Interviewer: The target is a putative microplusin from Ixodes, possibly a single domain of it, with the sequence MKALLFTMTALLLCYSSVSLDYCELEYPDLHKWAVCVGLHSSVNLRTRILEVGKTLSCRNFLCTFGKFCLEGSPDMVLPVHFTAERIAELVTLWKECNLGN

The starting nanobody, numbered sequentially along its chain, is QVQLQESGGGLVQAGGSLRLSCAASGRTSSIRSMGWFRKAPGKEREFVAAIFGSDGIIYYADSVKGRFAFSRDNAKNTVYLQMNSLKPEDTAVYYCVAVVPRRGSKSSRAYEDYWGQGTQVTVSS

A model of the two together, with the target as the first chain:
């Protein structure tokens, strides 16, 4: 059951039309999301975000995601830096870190 | 708004070359960044090359570095993708994308993407 549910969840995230509109967030909510990503991301994703952040001279995820928004929309920028698997995890965290609560 | 028209796709033998063009029209002064993505049947959309307005640096996917060259003609609002040493795995629909600040957003960081209709590239073995 868990394996089937996990597979269906992963497929839904691959087909999801829910955009990662973190660039739409006002600063306090972007900060909350960046912190939530830091706390709940897998080691694989977190390590990659740290690598990219280092090239951007960023000390934290808020800086890194903020600089991504200077480059363009998440749909344009995320595939430059992340694999589809990592983007799918970011989409999951976008939903789980729900900034409306 | 922004409209994008791709051209230059076609059928070519492996080892050959093609040059893709993407002409932008409309509110072109608002374009922040431009790039190329590709989609092959049964695969997810893949980044190919892009230029970001913040630094003017051109980024390439590892799979195309050294074979593809991205360039821009600002006077014509056109970007190009010179594709050399083409391989069968380069077969895809190639899409141009332009990134523009979103009007009416509360965040000054919000952007919209405009995508072209795509141009087919087919590389025969």
């Amino acid at each position: 059951m868990k394996a089937l549910l996990f597979t269906m969840t992963a497929l839904l995230l691959c087909y999801s039309s829910v955009s990662l509109d973190y660039c739409e967030l006002e600063y306090p909510d972007l900060h909350k999301w960046a912190v939530c990503v830091g706390l709940h991301s897998s080691v694989n994703l977190r390590t990659r975000i740290l690598e990219v952040g280092k090239t951007l001279s960023c000390r934290n995820f808020l800086c890194t995601f903020g600089k991504f928004c200077l480059e363009g929309s998440p749909d344009m920028v995320l595939p430059v830096h992340f694999t589809a698997e990592r983007i799918a995890e970011l989409v999951t965290l976008w939903k789980e870190c729900n900034l409306g609560n | 708004q922004v409209q994008l028209q791709e051209s230059g796709g076609g059928l070519v033998q492996a080892g050959g070359s093609l040059r893709l063009s993407c002409a932008a029209s409309g509110r072109t002064s608002s374009i922040r960044s431009m790039g190329w993505f590709r989609k092959a049947p049964g695969k997810e959309r893949e980044f190919v090359a892009a230029i970001f307005g913040s630094d003017g640096i051109i980024y390439y996917a590892d799979s195309v570095k050294g074979r593809f060259a991205f360039s821009r003609d600002n006077a014509k609002n056109t970007v190009y993708l010179q594709m050399n040493s083409l391989k069968p795995e380069d077969t895809a629909v190639y899409y141009c994308v332009a990134v523009v600040p979103r009007r009416g957003s509360k965040s000054s960081r919000a952007y919209e993407d405009y995508w072209g209709q795509g141009t087919q590239v087919t590389v025969s073995s």

Designer: Every structure and every effect on binding here is a computed prediction, at best a reasonable guess, and none is a measurement.

Interviewer: The first step is p.Ser107Glu, in the binder's CDR3. Gain, loss or no change?

Designer: A predicted loss. Ser107 hydrogen-bonds to the backbone of the target's Cys23 and rests against its Glu24. With glutamate there, the binder cannot be placed reliably, so the new contacts are unknown. A negative charge beside Glu24 is a plausible cause. The starting sequence remains the best design so far.

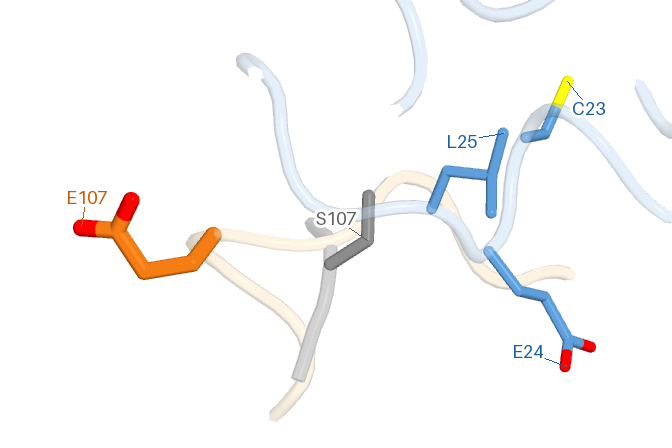
The p.Ser107Glu site beside target Cys23, Glu24 and Leu25, with the old side chain gray, the new one orange and target residues blue. Here and below, any dashes link polar atoms that lie close in one sampled model; the text follows the consensus of the predictions, so the two can differ.

Interviewer: I'm tempted to drop the combination of p.Gly35Thr, p.Tyr59Arg and p.Tyr111Phe from the panel. Would that mean missing a better binder?

Designer: No, drop it; predicted binding declines sharply. Gly35 in CDR1 grazes the target's Met76, Tyr59 in CDR2 lies against its Val80, and Tyr111 in CDR3 covers its Gly72 and Ser73. The variant adds bulk, brings a charge to a hydrophobic contact and removes a hydroxyl. It has no trustworthy pose, and no single substitution can be blamed.

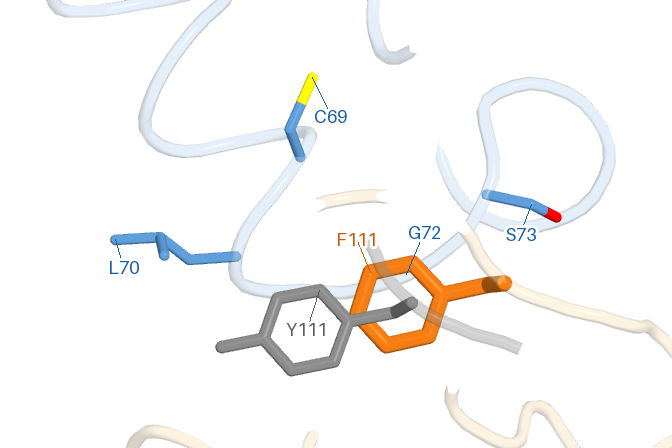
The p.Tyr111Phe site with target Cys69, Leu70, Gly72 and Ser73.

Interviewer: Is a variant with p.Val99Tyr, p.Ala110Val and p.Tyr111Met, all in CDR3, a weaker or stronger partner for the target?

Designer: Much weaker, the prediction suggests. Val99 sits against the target's Gly72 and Met76, Ala110 against its Glu24, and Tyr111 over its Gly72 and Ser73. Enlarging two small side chains while removing a ring may spoil the loop's fit, but the resulting pose is too uncertain to tell.

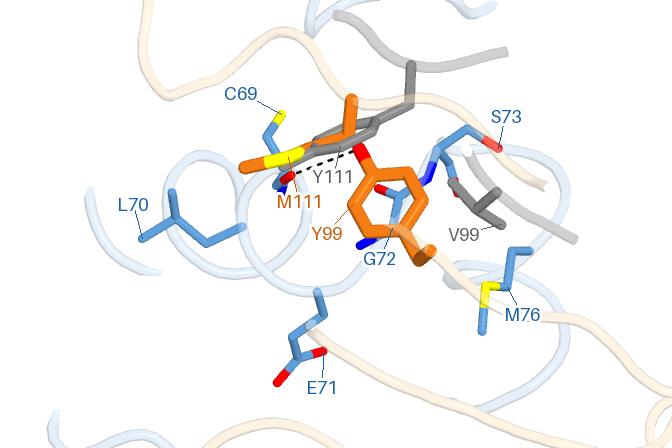
The p.Val99Tyr and p.Tyr111Met sites with target Cys69 through Ser73 and Met76.

Interviewer: Gain, loss or no change from p.Ser54Arg, in CDR2?

Designer: A loss, as modelled. Ser54 only brushes the target's Leu70 and Glu71. Arginine could in principle pair with that glutamate, but no dependable pose emerges, and the contacts don't explain the result. A nearby opposite charge is no guarantee of a gain.

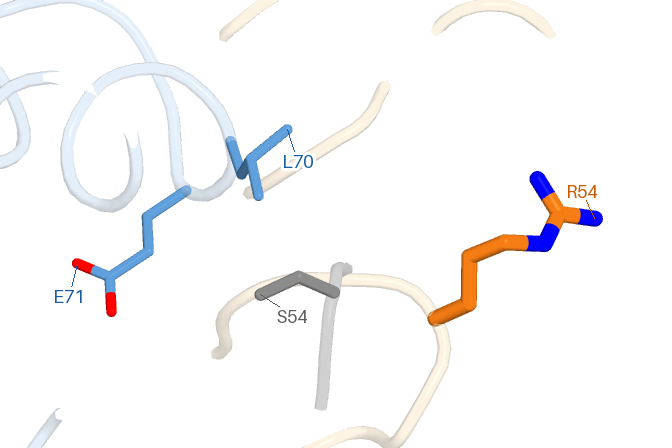
The p.Ser54Arg variant laid onto the earlier design's pose, near target Leu70 and Glu71.

Interviewer: Suppose I leave p.Arg109Val, in CDR3, off the panel. Am I missing a better binder?

Designer: No, binding is expected to fall steeply. Arg109 hydrogen-bonds to the backbone of the target's Leu25 and leans on its Cys69. Valine is short, branched and has no polar group, so it probably cannot do the same job. Its variant has no convincing placement on the target.

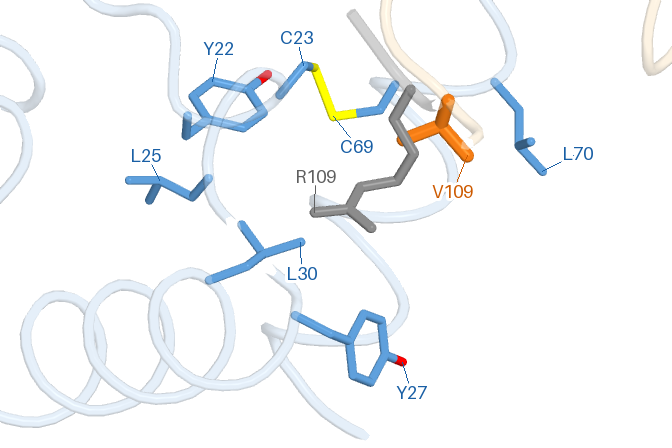
The p.Arg109Val site among target Cys23, Leu25, Tyr27, Leu30, Cys69 and Leu70.

Interviewer: Does p.Gly35Ser, in CDR1, make a weaker or stronger partner?

Designer: Weaker, it appears from the prediction. Gly35 makes only glancing contact with the target's Met76, and serine leaves the pose unresolved. Threonine here was also part of a losing variant, so there may be little room for a side chain. The starting sequence is still the best design so far.

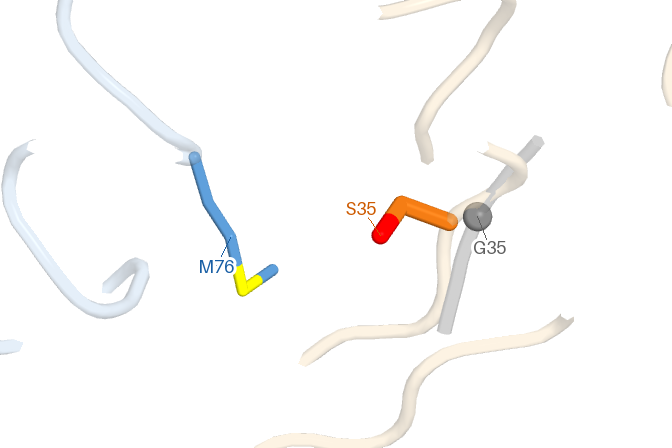
The p.Gly35Ser site beside target Met76.

Interviewer: What about p.Asp113Glu, in CDR3: gain, loss or no change?

Designer: A predicted gain, and it becomes the best design so far. Asp113 hydrogen-bonds to the target's Ser73 but sits close to its Asp75, a like charge. Glutamate, longer by one carbon, bonds to both the side chain and the backbone of Ser73, and the close approach to Asp75 disappears.

The whole pose also shifts. The binder's framework Phe37 trades the target's Pro79 for Asp75, and its Ser108 gains a backbone hydrogen bond with the target's Cys23. Near the target's Glu71, the binder's Ser33 loses a hydrogen bond, while its Asp55 no longer crowds that like charge. The benefit may come from this resettling as much as from the extra reach.

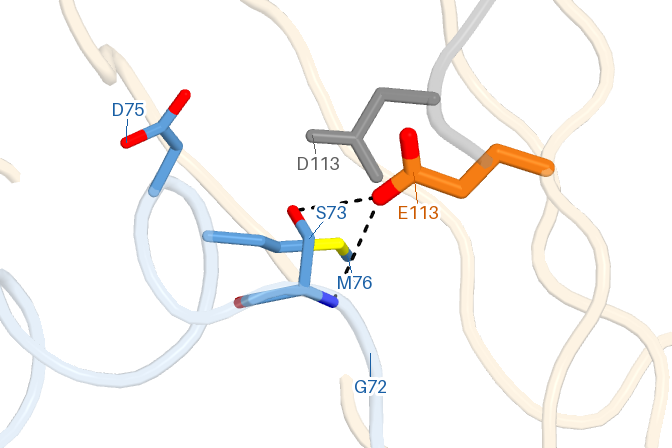
The p.Asp113Glu site with target Gly72, Ser73, Asp75 and Met76.

Interviewer: With Glu113 carried forward, would I miss a better binder by dropping p.Arg109Asn?

Designer: No, drop it; modelled binding declines. In the shifted pose, Arg109 bonds backbone to backbone with the target's Cys23 and forms a salt bridge with its Glu24. Asparagine keeps the backbone bond but offers Glu24 a neutral hydrogen bond, and the binder's Ser108 lets go of Cys23. New bonds to the target's Glu71 apparently don't compensate. Arginine's length and charge seem to matter.

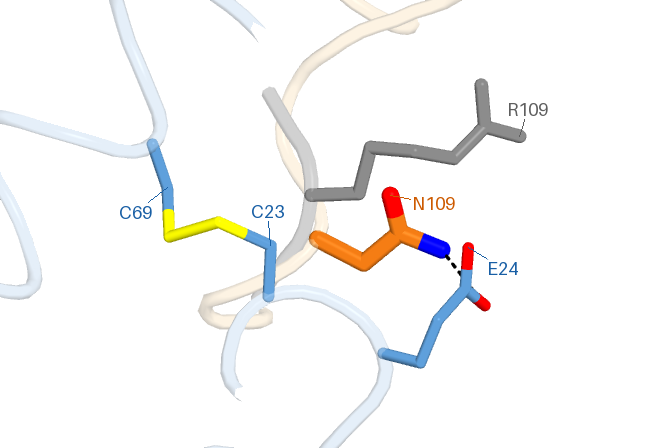
The p.Arg109Asn site with target Cys23, Glu24 and Cys69.

Interviewer: Is the p.Ser108Leu variant, one position earlier in CDR3, a weaker or stronger partner?

Designer: Weaker, by the prediction. Ser108 makes backbone hydrogen bonds with the target's Cys23 and Leu25, and its hydroxyl also reaches the Leu25 backbone. Leucine gives these up and settles against the target's Tyr27 and Leu30. That hydrophobic contact seems a poor exchange for bonds that hold the loop in register.

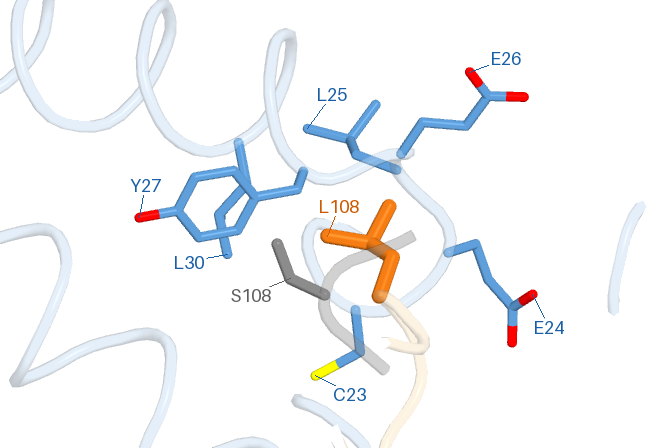
The p.Ser108Leu site with target Cys23 through Tyr27 and Leu30, the earlier binder laid onto the variant's pose.

Interviewer: Gain, loss or no change from p.Met34Thr, in CDR1?

Designer: Essentially no change is predicted. Methionine and threonine alike only skim the target's Met76, so this side chain probably contributes little to the interface. Met34 stays.

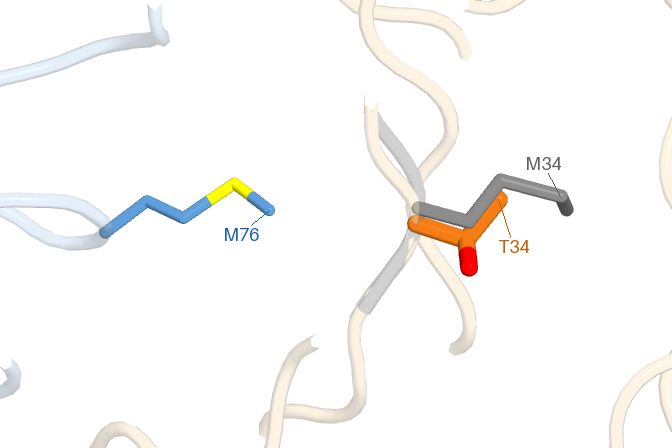
The p.Met34Thr site near target Met76.

Interviewer: I'm inclined to cut p.Tyr111Glu, in CDR3. Would that cost me a better binder?

Designer: No, predicted binding drops a long way. Tyr111 now lies across the target's Cys23, Cys69, Gly72 and Ser73, linking separate stretches of its chain. Glutamate finds no lasting contact, and the binder's neighbouring Ala110 comes away from the target's Leu70. A broad ring probably suits this uncharged patch far better than a carboxylate, which prefers water.

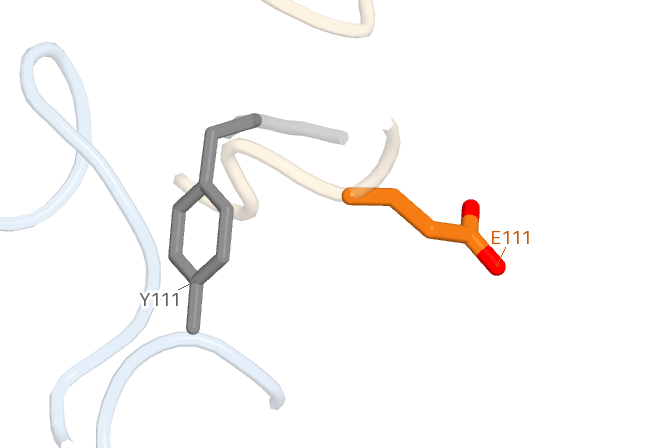
The p.Tyr111Glu site, with the earlier binder laid onto the variant's pose.

Interviewer: And p.Ala110Asp next door, a weaker or stronger partner?

Designer: It is modelled as weaker. Alanine and aspartate both make a backbone hydrogen bond with the target's Cys69 and touch its Leu70, so the contacts don't explain the loss. One possibility is the cost of holding a charge against a leucine. The design with only p.Asp113Glu remains the best so far.

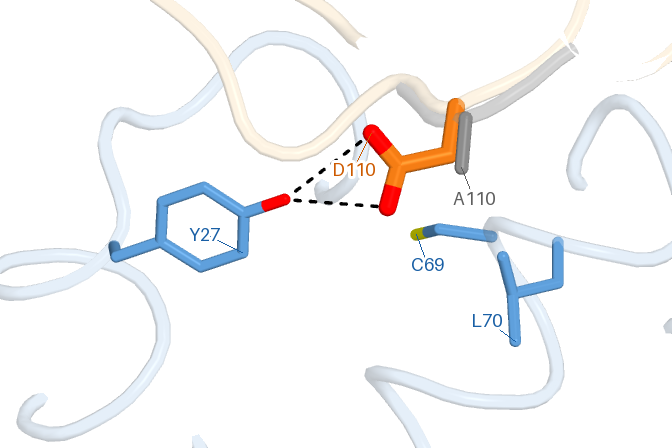
The p.Ala110Asp site with target Tyr27, Cys69 and Leu70.

Interviewer: Back at position 107 of CDR3, is p.Ser107Thr a gain, a loss or no change?

Designer: A computed gain, making this the best design so far. Since the pose shifted, Ser107 has only rested against the target's Glu24. Threonine keeps that contact and restores the hydrogen bond to the target's Cys23 backbone. Its methyl branch may help orient the hydroxyl, without bringing the charge that glutamate did.

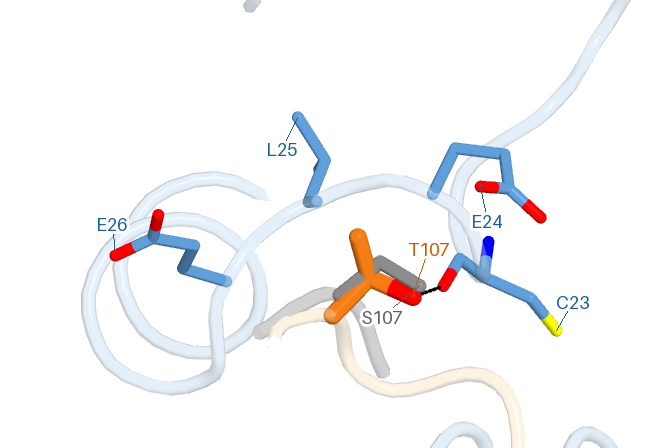
The p.Ser107Thr site with target Cys23, Glu24, Leu25 and Glu26.

Interviewer: We now carry Thr107 and Glu113. If I drop p.Tyr59Gln, in CDR2, do I miss a better binder?

Designer: No, on this background binding is expected to decline. Both tyrosine and glutamine lie against the target's Val80, so the contacts alone don't account for it. The ring may simply cover the valine better in these surroundings.

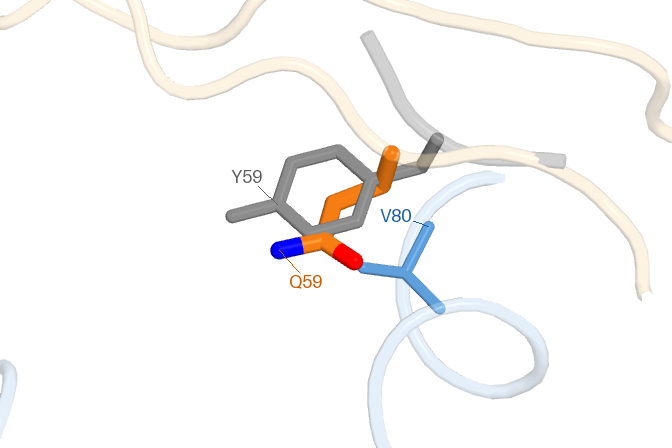
The p.Tyr59Gln site beside target Val80.

Interviewer: Is the p.Val99Ile variant, in CDR3, a weaker or stronger partner?

Designer: Apparently neither, in the prediction. Isoleucine meets the target's Gly72 and Met76 just as valine does. The extra carbon seems to be tolerated without adding anything, so Val99 is kept.

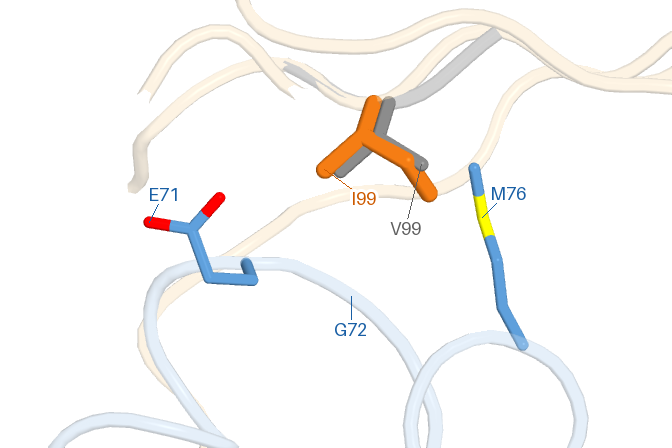
The p.Val99Ile site with target Glu71, Gly72 and Met76.

Interviewer: Gain, loss or no change from p.Arg109Phe, in CDR3?

Designer: A predicted loss. Phenylalanine nestles among the target's Tyr27, Leu30, Gly66, Cys69 and Leu70, but arginine's salt bridge to Glu24 and backbone bond to Cys23 are gone. The binder's Thr107 and Ser108 lose their bonds to Cys23 too, although its Ser33 and Gly53 gain bonds to the target's Glu71. As with leucine at 108, reaching this hydrophobic patch seems to pull the loop off its anchor.

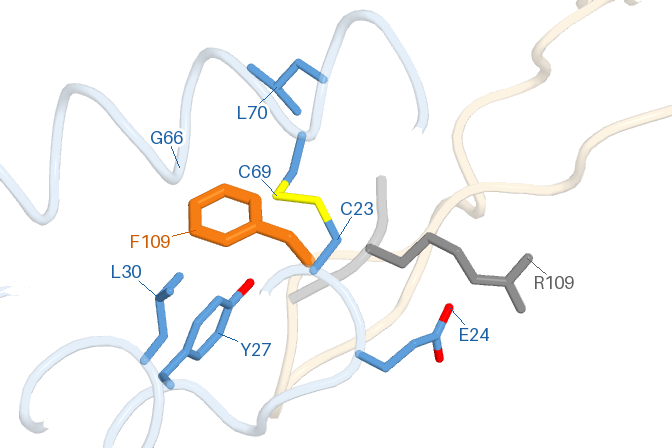
The p.Arg109Phe site with target Cys23, Glu24, Tyr27, Leu30, Gly66, Cys69 and Leu70.

Interviewer: I'm tempted to drop the variant combining p.Met34Arg, p.Phe52Tyr and p.Thr107Ala. Would I be passing over a better binder?

Designer: No, it is predicted to bind far worse. Arg34 in CDR1 loses even methionine's faint contact with the target's Met76. In CDR2, Phe52 lies against the target's Met76, Val77 and Val80; tyrosine swaps Val77 for Glu71 and hydrogen-bonds to the Met76 backbone. Ala107 in CDR3 still touches the target's Glu24 but has no hydroxyl for Cys23. That lost bond is a suspect, though the effects cannot be separated, and none of the three is kept.

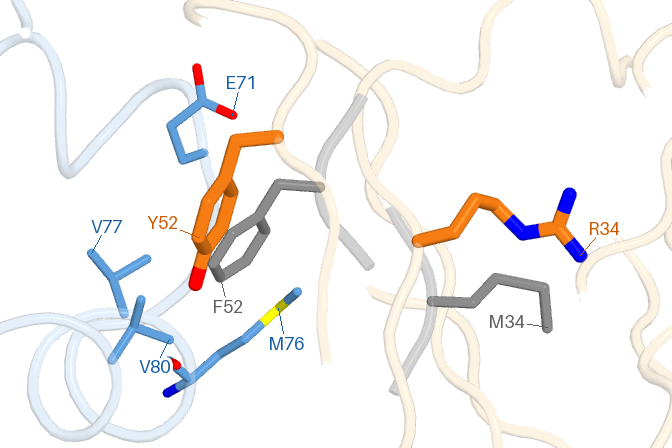
The p.Phe52Tyr and p.Met34Arg sites with target Glu71, Met76, Val77 and Val80.

Interviewer: Do p.Phe52Val, p.Tyr59Gln and p.Val99Ala together make a weaker or stronger partner?

Designer: Stronger, the prediction suggests, and all three are carried forward. In CDR2, Val52 gives up the target's Met76, keeps Val77 and Val80, and adds Glu71, while Gln59 reaches Pro79 as well as Val80. In CDR3, Ala99 only grazes the target's Glu71, Gly72 and Met76.

Elsewhere, the binder's Ala50 now meets the target's Met76, and its Ile57 meets Val80. Its Ser33 regains the bond to the target's Glu71 backbone, while Ser54 loses a bond to Glu71. Smaller side chains may let this face sit closer to the target's helix. No single substitution earns the credit, and since Gln59 alone was a loss, its effect seems to depend on its neighbours.

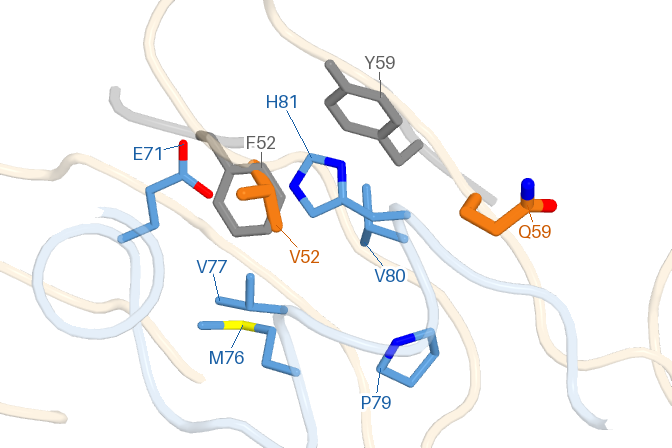
The p.Phe52Val and p.Tyr59Gln sites with target Glu71, Met76, Val77, Pro79, Val80 and His81.

Interviewer: Which design is best overall?

Designer: That one, which combines p.Phe52Val, p.Tyr59Gln, p.Val99Ala, p.Ser107Thr and p.Asp113Glu. It is predicted to bind far better than the start, with a confidently modelled interface. Its sequence is QVQLQESGGGLVQAGGSLRLSCAASGRTSSIRSMGWFRKAPGKEREFVAAIVGSDGIIQYADSVKGRFAFSRDNAKNTVYLQMNSLKPEDTAVYYCVAAVPRRGSKTSRAYEEYWGQGTQVTVSS

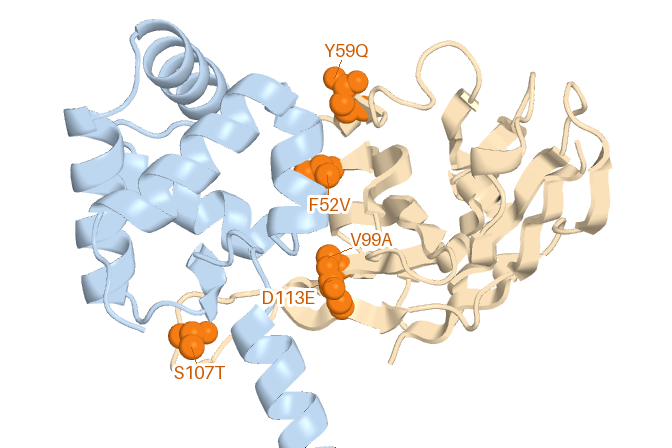
The whole final complex, with the target pale blue, the binder pale orange and the side chains that differ from the start as orange spheres.

Interviewer: So what does this target want from a binder?

Designer: The predictions favor a CDR3 fastened to the target's backbone at Cys23, Leu25 and Cys69. On the binder, that means threonine at 107, a small hydroxyl side chain at 108, arginine at 109 to pair with the target's Glu24, alanine at 110 against its Leu70, and tyrosine at 111 across its cysteines, Gly72 and Ser73. Glutamate at 113 reaches the target's Ser73, and the binder's Lys106, never varied, pairs with its Glu26.

The target's Met76, Val77, Pro79 and Val80 take a largely hydrophobic face, formed by the binder's Phe37, Phe47, Ala50, Val52 and Ile57, with Gln59 alongside. The smaller residues at 52, 59 and 99 are favored as a set.

The predictions argue against acidic side chains at binder positions 107, 110 and 111, against replacing Gly35 or Arg109, and against trading CDR3's hydrogen bonds for hydrophobic contact with the target's Tyr27 and Leu30.